# Reshaping a nanobody against a VRR-NUC domain-containing protein

The starting design was a nanobody of 126 residues that met its target, a VRR-NUC domain-containing protein, mostly through its CDR3 loop. Every structure and outcome here was computed, so the verdicts reflect predictions rather than measured affinities.

Target: MRESAFQKQVIKFLKEKDVWHVKYWAGSQYTKEGIPDILACIDGVFHGIELKTDVGVPSKLQLYNIRKINDSGGEAYILRPKDFESWKERWF

Starting nanobody: QVQLVESGGGLVQAGGSLRLSCAASGRTFGVKATGWFRQAPGKEREIVGAITRRGGRTYYADSVRGRVTISRDYAQNTVYLQMNSLKPEDTAVYYCAASNTSWFESRDAELLVSYWGQGTQVTVSS

Predicted starting complex, target first:
């Protein structure tokens, strides 16, 4: 599955659950690199959701941002299609 | 900084039981989950299971499900791995791991580990 197709699935699911979320766009000099693809508020907790294909490798900058979000009290992680069902069960 | 110290490893016969302990110290306030990984000779390190700090939710890998139990002693800041019905393929170095995320069902859970113990050897003889 392409990452973009998986992103559409995740966003569709978040919309169905009435979850505040935003797709982070990093296309300008004023945006930061390595920010998770989807930012969401789930049950009052900030989530940074880095999307990958089942074989994609996160960059060092992506892992750094994930670590910083977690150290700040949020929930950040890598989400792959193979984990989508367990992810839904964990958070919903 | 968090330090994790494992204990309780050793030699055990197949069919036997063993309890591993992981004592955490330092700035443990931000830790949301503690769990166990293992690495057998010639294999990649794999998750065994984990428990959240809040709510005591547990996860167990399929390879050990039904044979292990993870529990937490909040007063001693210690997590236990009780292993029963041990098999020779359970022979490995077992590592305590702590994470600042509570989602450990991810197959990338190892990448999200913030702190590692030094490991304790478990050897299961036939």
């Amino acid at each position: 599955m392409r990452e973009s197709a998986f992103q559409k699935q995740v966003i569709k699911f978040l919309k169905e659950k009435d979850v505040w979320h935003v797709k982070y766009w990093a296309g300008s000099q004023y945006t930061k690199e390595g920010i998770p693809d989807i930012l969401a508020c789930i049950d009052g907790v900030f989530h940074g959701i880095e999307l990958k294909t089942d074989v994609g490798v996160p960059s060092k900058l992506q892992l750094y941002n994930i670590r910083k979000i977690n150290d700040s009290g949020g929930e950040a992680y890598i989400l792959r299609p193979k984990d989508f069902e367990s992810w839904k069960e964990r958070w919903f | 900084q968090v330090q994790l110290v494992e204990s309780g490893g050793g030699l055990v016969q197949a069919g036997g039981s063993l309890r591993l302990s992981c004592a955490a110290s330092g700035r443990t306030f931000g830790v949301k989950a503690t769990g166990w990984f293992r690495q057998a000779p010639g294999k990649e390190r794999e998750i065994v299971g984990a428990i959240t700090r809040r709510g005591g939710r547990t996860y167990y890998a399929d390879s050990v499900r039904g044979r292990v139990t993870i529990s937490r002693d909040y007063a001693q800041n210690t997590v236990y791995l009780q292993m029963n019905s041990l098999k020779p393929e359970d022979t490995a170095v077992y590592y305590c791991a702590a994470s600042n995320t509570s989602w450990f069902e991810s197959r990338d859970a190892e990448l999200l580990v913030s702190y590692w113990g030094q490991g304790t050897q478990v050897t299961v003889s036939s």

Numbering runs sequentially along each chain, not by an antibody scheme. In CDR3, T101 and S102 hydrogen-bonded to E75 on a target strand, while W103 lay against the target's Y77, L79, D83, W87, R90 and W91. The binder's R107 and D108 formed salt bridges with target D83 and R80, respectively. From CDR1, K32 paired with target E75 and hydrogen-bonded to the backbone of target G73 and G74.

Each step made one or two swaps in the incumbent, the best design up to that point.

## Step 1: N100H

With N100H in CDR3, the modelled interaction stayed about the same. The asparagine had rested against target N70 and hydrogen-bonded to target D71. Histidine did both and also leaned on D71, while the binder's L112 picked up target I66. The added contact brought no clear gain, and the starting design remained the incumbent.

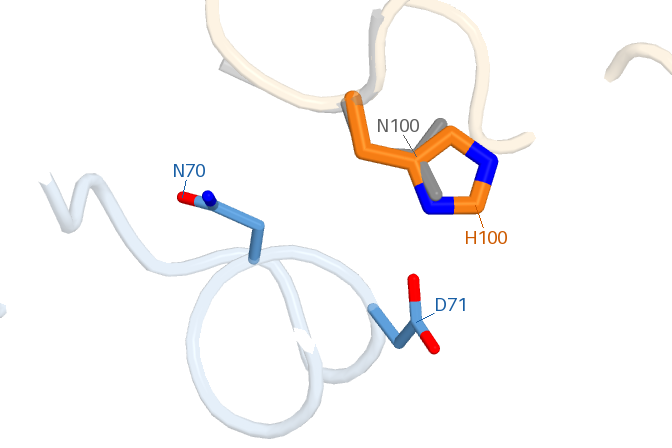
N100H beside target N70 and D71, with the old side chain in gray, the new one in orange and target residues in blue. Here and below, any dashes link polar atoms that lie close in one sampled model; a bond that most other predictions lack is treated as absent in the text.

## Step 2: S102Y

S102Y was predicted to diminish binding severely. Serine had held target E75 through both backbone and side chain, and hydrogen-bonded to target R90. The tyrosine variant could not be placed reliably on the target, so its contacts are unknown. A bulky ring may simply not fit here. S102 stayed.

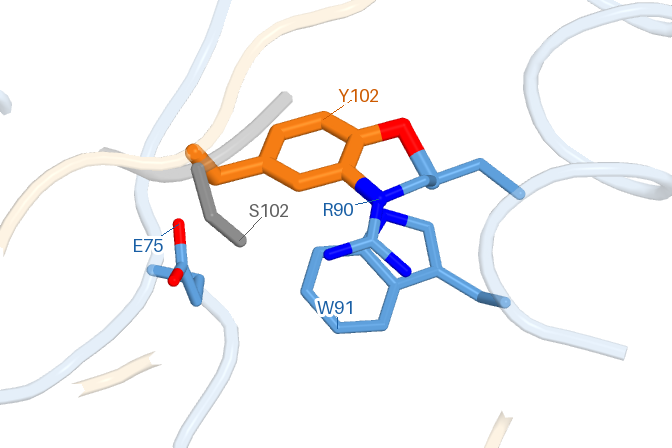
S102Y with target E75, R90 and W91.

## Step 3: N100S

N100S was predicted to be tolerated, leaving the incumbent in place. Serine still touched target N70 but gave up the hydrogen bond to target D71. Elsewhere in the binder, K32 lost its bond to the backbone of target G73, and L112 reached target I66. Together with step 1, this suggests that position 100 was undemanding.

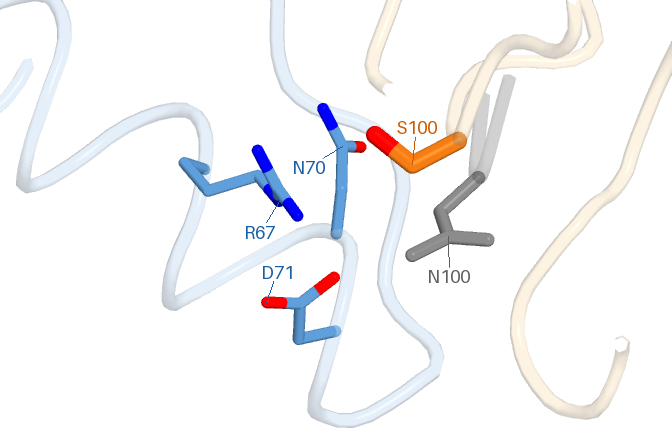
N100S near target R67, N70 and D71.

## Step 4: R107S

R107S produced what was expected to be a much stronger binder. Arginine had formed a salt bridge with target D83, but it also pressed against target K82, another positive charge. Serine kept the backbone hydrogen bond to D83, replaced the salt bridge with a side-chain hydrogen bond and left K82 alone. Relief from repulsion plausibly outweighed the lost ion pair. This design became the incumbent.

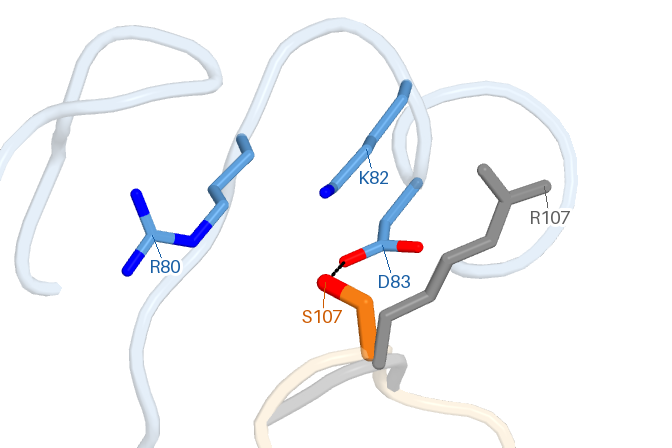
R107S alongside target R80, K82 and D83.

## Step 5: W103Y and S114N

When W103Y and S114N were made together, the modelled interface improved. Tyrosine kept tryptophan's contacts with target Y77, W87, R90 and W91 but no longer reached L79 or D83. At the far end of CDR3, S114 had only grazed target R67, whereas asparagine hydrogen-bonded to target D71. The binder's E105 also settled against target R90. Neither swap can be credited separately, and both were carried forward.

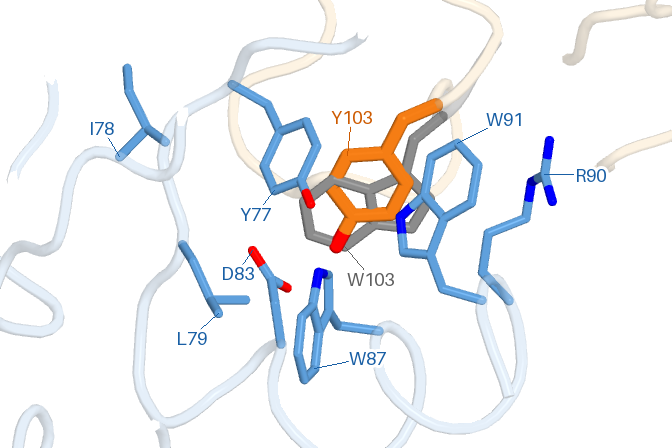
W103Y among target Y77, L79, D83, W87, R90 and W91.

## Step 6: T101S

T101S was predicted to boost binding. Both threonine and serine hydrogen-bonded to target E75, and the only contact change was that the binder's D108 stopped resting against target R80. The contacts do not explain the gain, though dropping a methyl group may have eased the loop's fit. S101 joined the incumbent.

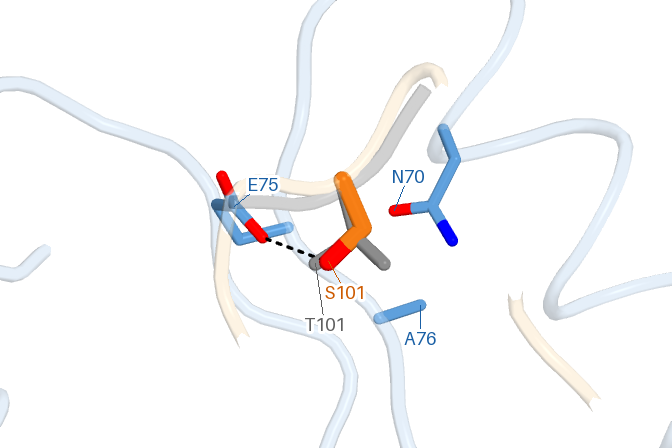
T101S next to target N70, E75 and A76.

## Step 7: Y103I and S107N

Under Y103I and S107N, the modelled interaction became far weaker. Isoleucine retained target Y77 and W91 but lost the ring's contacts with W87 and R90. Asparagine lost both of serine's hydrogen bonds to target D83 and merely brushed K82. Either loss could have mattered, and the pair was discarded.

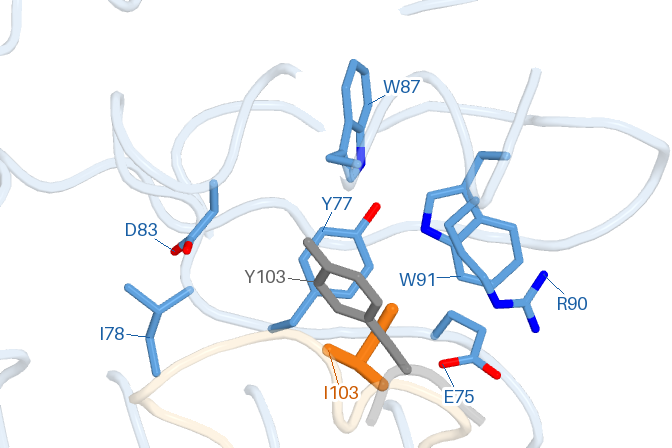
Y103I with target Y77, W87, R90 and W91.

## Step 8: D108H

D108H was predicted to be highly damaging. Aspartate had touched target I78 and formed a salt bridge with target R80, despite lying near the like-charged D83. Histidine lay against R80 and hydrogen-bonded to it, but lost the ion pair and the I78 contact. A largely neutral ring was apparently a poor substitute for a negative charge, so D108 stayed.

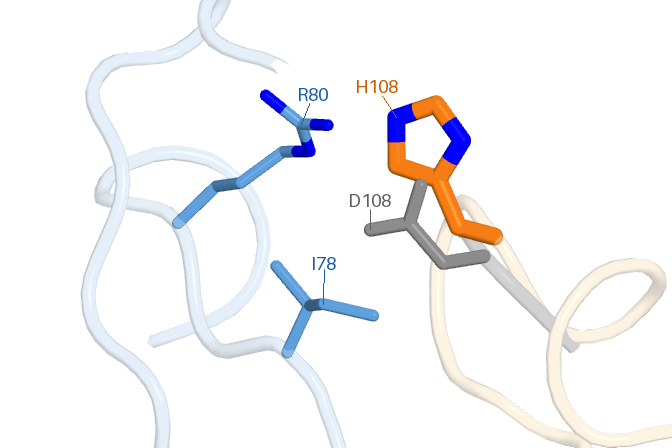
D108H beside target I78 and R80.

## Step 9: R57K and Y103I

The modelled interface deteriorated sharply with R57K and Y103I. In CDR2, lysine behaved like the arginine before it, lying against target R90 with a like charge. Isoleucine kept only target Y77 from tyrosine's patch. The binder's S102 gained a backbone bond to R90, and D108 rested on target R80 again. Y103I, shared with step 7, is the likelier cause, but it was never tested alone. Neither swap was kept.

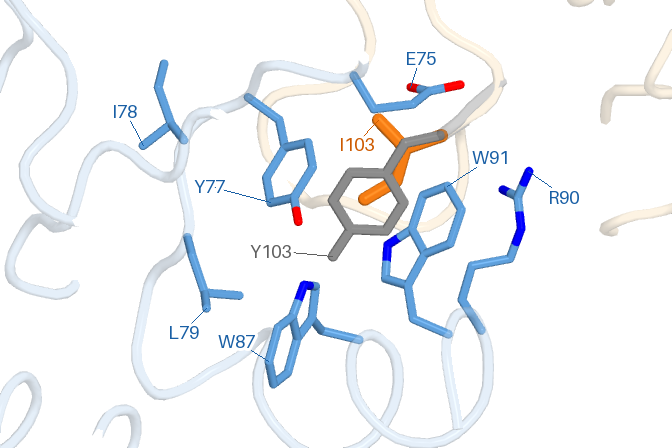
Y103I amid target Y77, L79, W87, R90 and W91.

## Step 10: S101N

The S101N variant was expected to be a weaker binder. Like serine, asparagine hydrogen-bonded to target E75, and it added bonds to target N70 and the backbone of A76. The binder's L112 also reached target I66. These extra contacts do not account for the decline, but both threonine and asparagine fared worse than serine, hinting at limited room. S101 was retained.

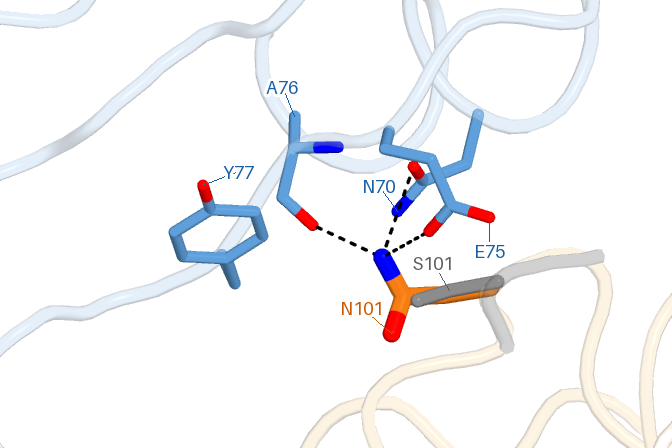
S101N near target N70, E75, A76 and Y77.

## Step 11: Y103Q

Y103Q weakened the modelled interaction. Glutamine touched target Y77 and hydrogen-bonded to W91, but no longer lay against W87 or R90. New backbone bonds, from the binder's S102 to target R90 and from E105 to target S86, did not compensate. A flexible amide probably covers this aromatic patch less well than a flat ring. The incumbent stood.

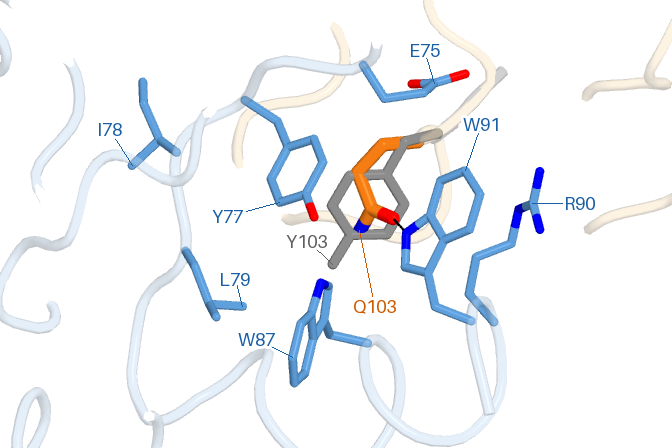
Y103Q with target Y77, W87, R90 and W91.

## Step 12: S102R and S107D

Combining S102R with S107D was predicted to diminish binding greatly. Arginine kept the backbone bond to target E75 and reached W91, but it lost serine's side-chain bonds and brought a positive charge near target R90. Aspartate traded the hydrogen bonds to target D83 for a salt bridge with K82. The binder's S106 and L111 newly touched target D83 and L63, respectively. Both swaps removed serine hydrogen bonds, so either could be responsible, and both were dropped.

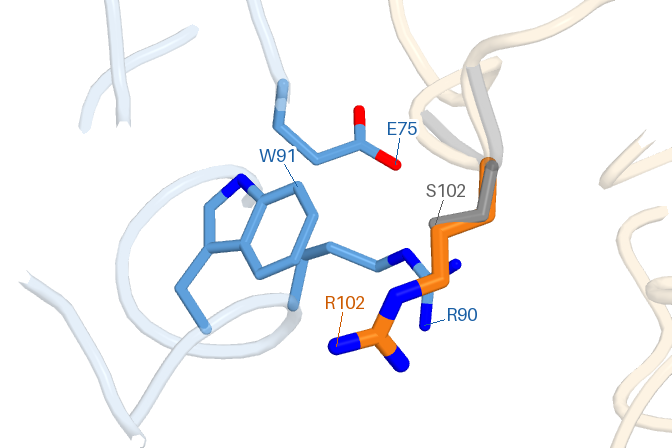
S102R beside target E75, R90 and W91.

## Step 13: Y103E

With Y103E, the design was expected to be a far weaker binder. Glutamate kept contact with target Y77 and W91, hydrogen-bonded to W91 and formed a salt bridge with R90. However, it lost target W87, and the binder's S102 lost its bond to R90. Placing a charge among aromatic rings likely cost more than the ion pair returned. Y103 stayed.

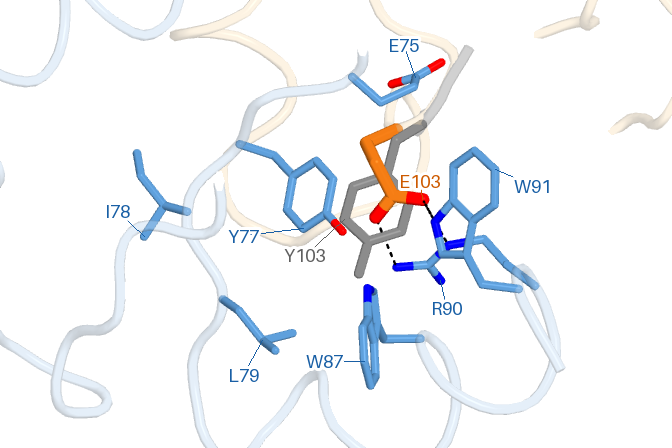
Y103E among target Y77, W87, R90 and W91.

## Step 14: R57T

R57T left predicted binding essentially unchanged. Arginine had lain against target R90, whereas threonine made no lasting contact with the target. The binder's S102 gained a backbone bond to R90. Unlike step 4, removing a like-charge pairing brought no evident benefit, and the incumbent was kept.

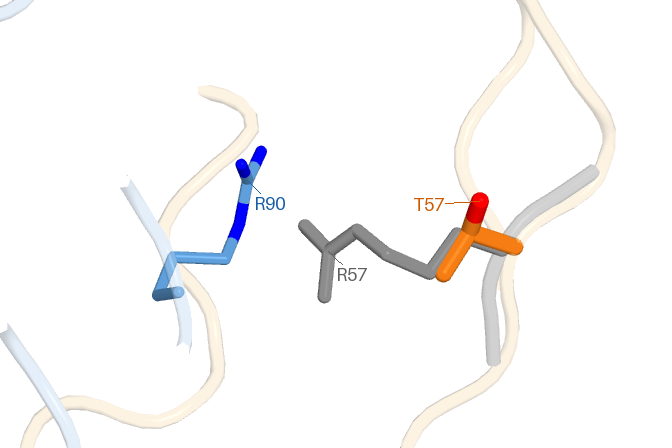
R57T near target R90.

## Step 15: L112I

The modelled interface held steady with L112I. Both side chains rested on target Y77, and the binder's D108 regained its close contact with target R80. These similarly sized hydrophobic residues appeared interchangeable, and L112 remained.

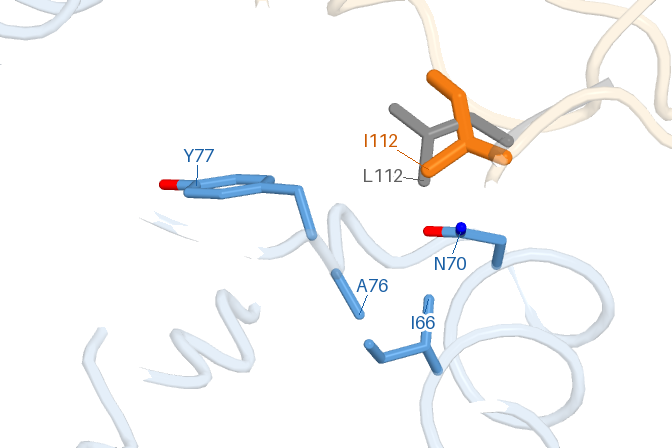
L112I with target I66, N70, A76 and Y77.

## Step 16: S101T and S102T

Together, S101T and S102T were predicted to be damaging. The threonines preserved the serines' hydrogen bonds, to target E75 from both positions and to R90 from 102, so the contacts offer no explanation. S101T undid the advantageous swap of step 6 and could account for the decline, leaving the effect of S102T uncertain. Both serines stayed.

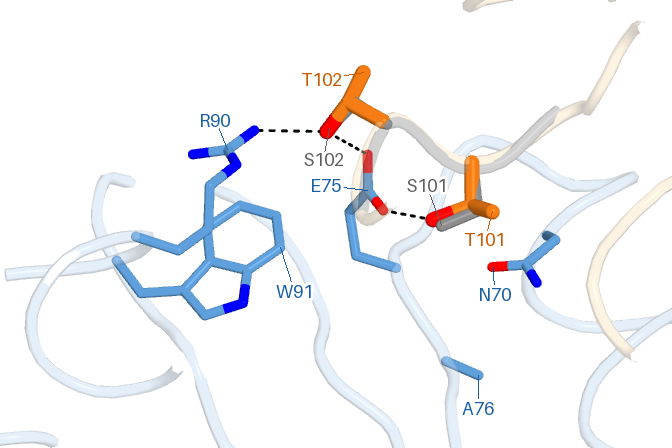
S101T and S102T alongside target N70, E75, A76, R90 and W91.

## Step 17: E105Y

E105Y made the modelled interaction weaker. Glutamate had lain against target R90 and formed a salt bridge with it. Tyrosine still touched R90 and gained a backbone bond to target S86, but could not supply the charge. That loss probably explains the result, and E105 was retained.

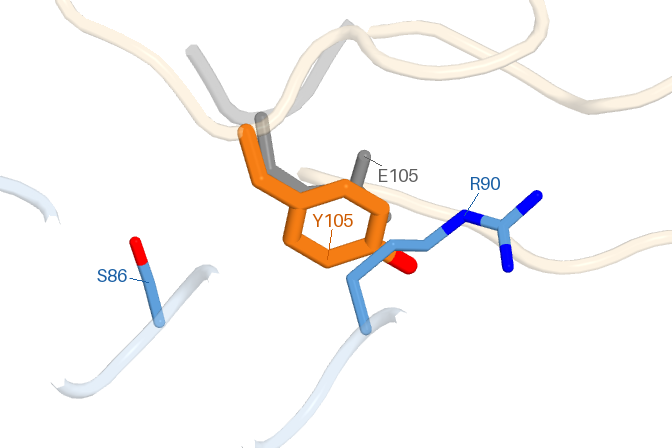
E105Y beside target S86 and R90.

## Step 18: R57L

R57L was predicted to make little difference. Leucine kept arginine's contact with target R90 without the like charge, and the binder's S102 again gained a backbone bond to R90. As with threonine, position 57 seemed to contribute little, and the incumbent was unchanged.

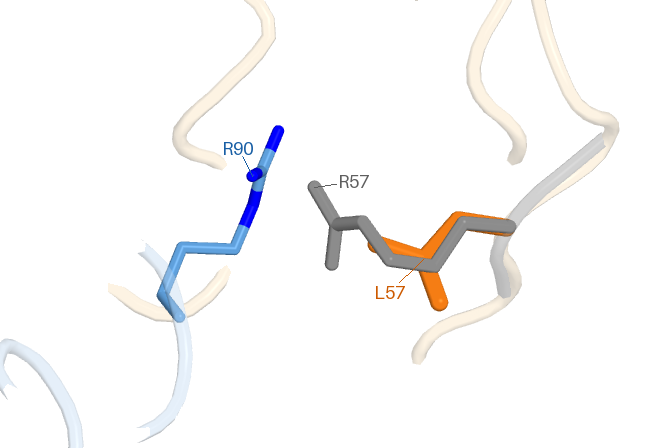
R57L next to target R90.

## The final design

The best design overall emerged from step 6 and carried T101S, W103Y, R107S and S114N. It had a confidently modelled interface and was expected to be a much stronger binder than the start.

Final nanobody: QVQLVESGGGLVQAGGSLRLSCAASGRTFGVKATGWFRQAPGKEREIVGAITRRGGRTYYADSVRGRVTISRDYAQNTVYLQMNSLKPEDTAVYYCAASNSSYFESSDAELLVNYWGQGTQVTVSS

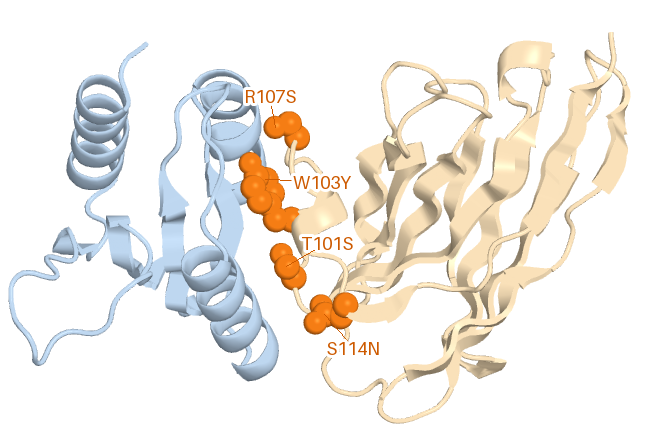
The final complex, with the target in pale blue, the binder in pale orange and the side chains that differ from the start as orange spheres.

## What this target wants

The predictions favor an interface carried by CDR3, with an aromatic ring at binder position 103 covering target Y77, W87, R90 and W91. They favor small hydroxyl side chains nearby: serines at 101 and 102 facing target E75, and serine at 107 bonding to target D83. They also favor acidic residues at binder positions 105 and 108, paired with target R90 and R80, respectively.

The binder's K32 and N114 contacted target E75 and D71, respectively, in the final model, though neither was tested alone. Binder positions 57 and 100 tolerated varied side chains, and 112 accepted either leucine or isoleucine.

The predictions argue against bulk at 101 or 102, losing the ring at 103, removing either acidic partner, and placing arginine at 107 beside target K82. Extra hydrogen bonds or salt bridges were no guarantee of better predicted binding, particularly when they displaced a contact that already suited the site.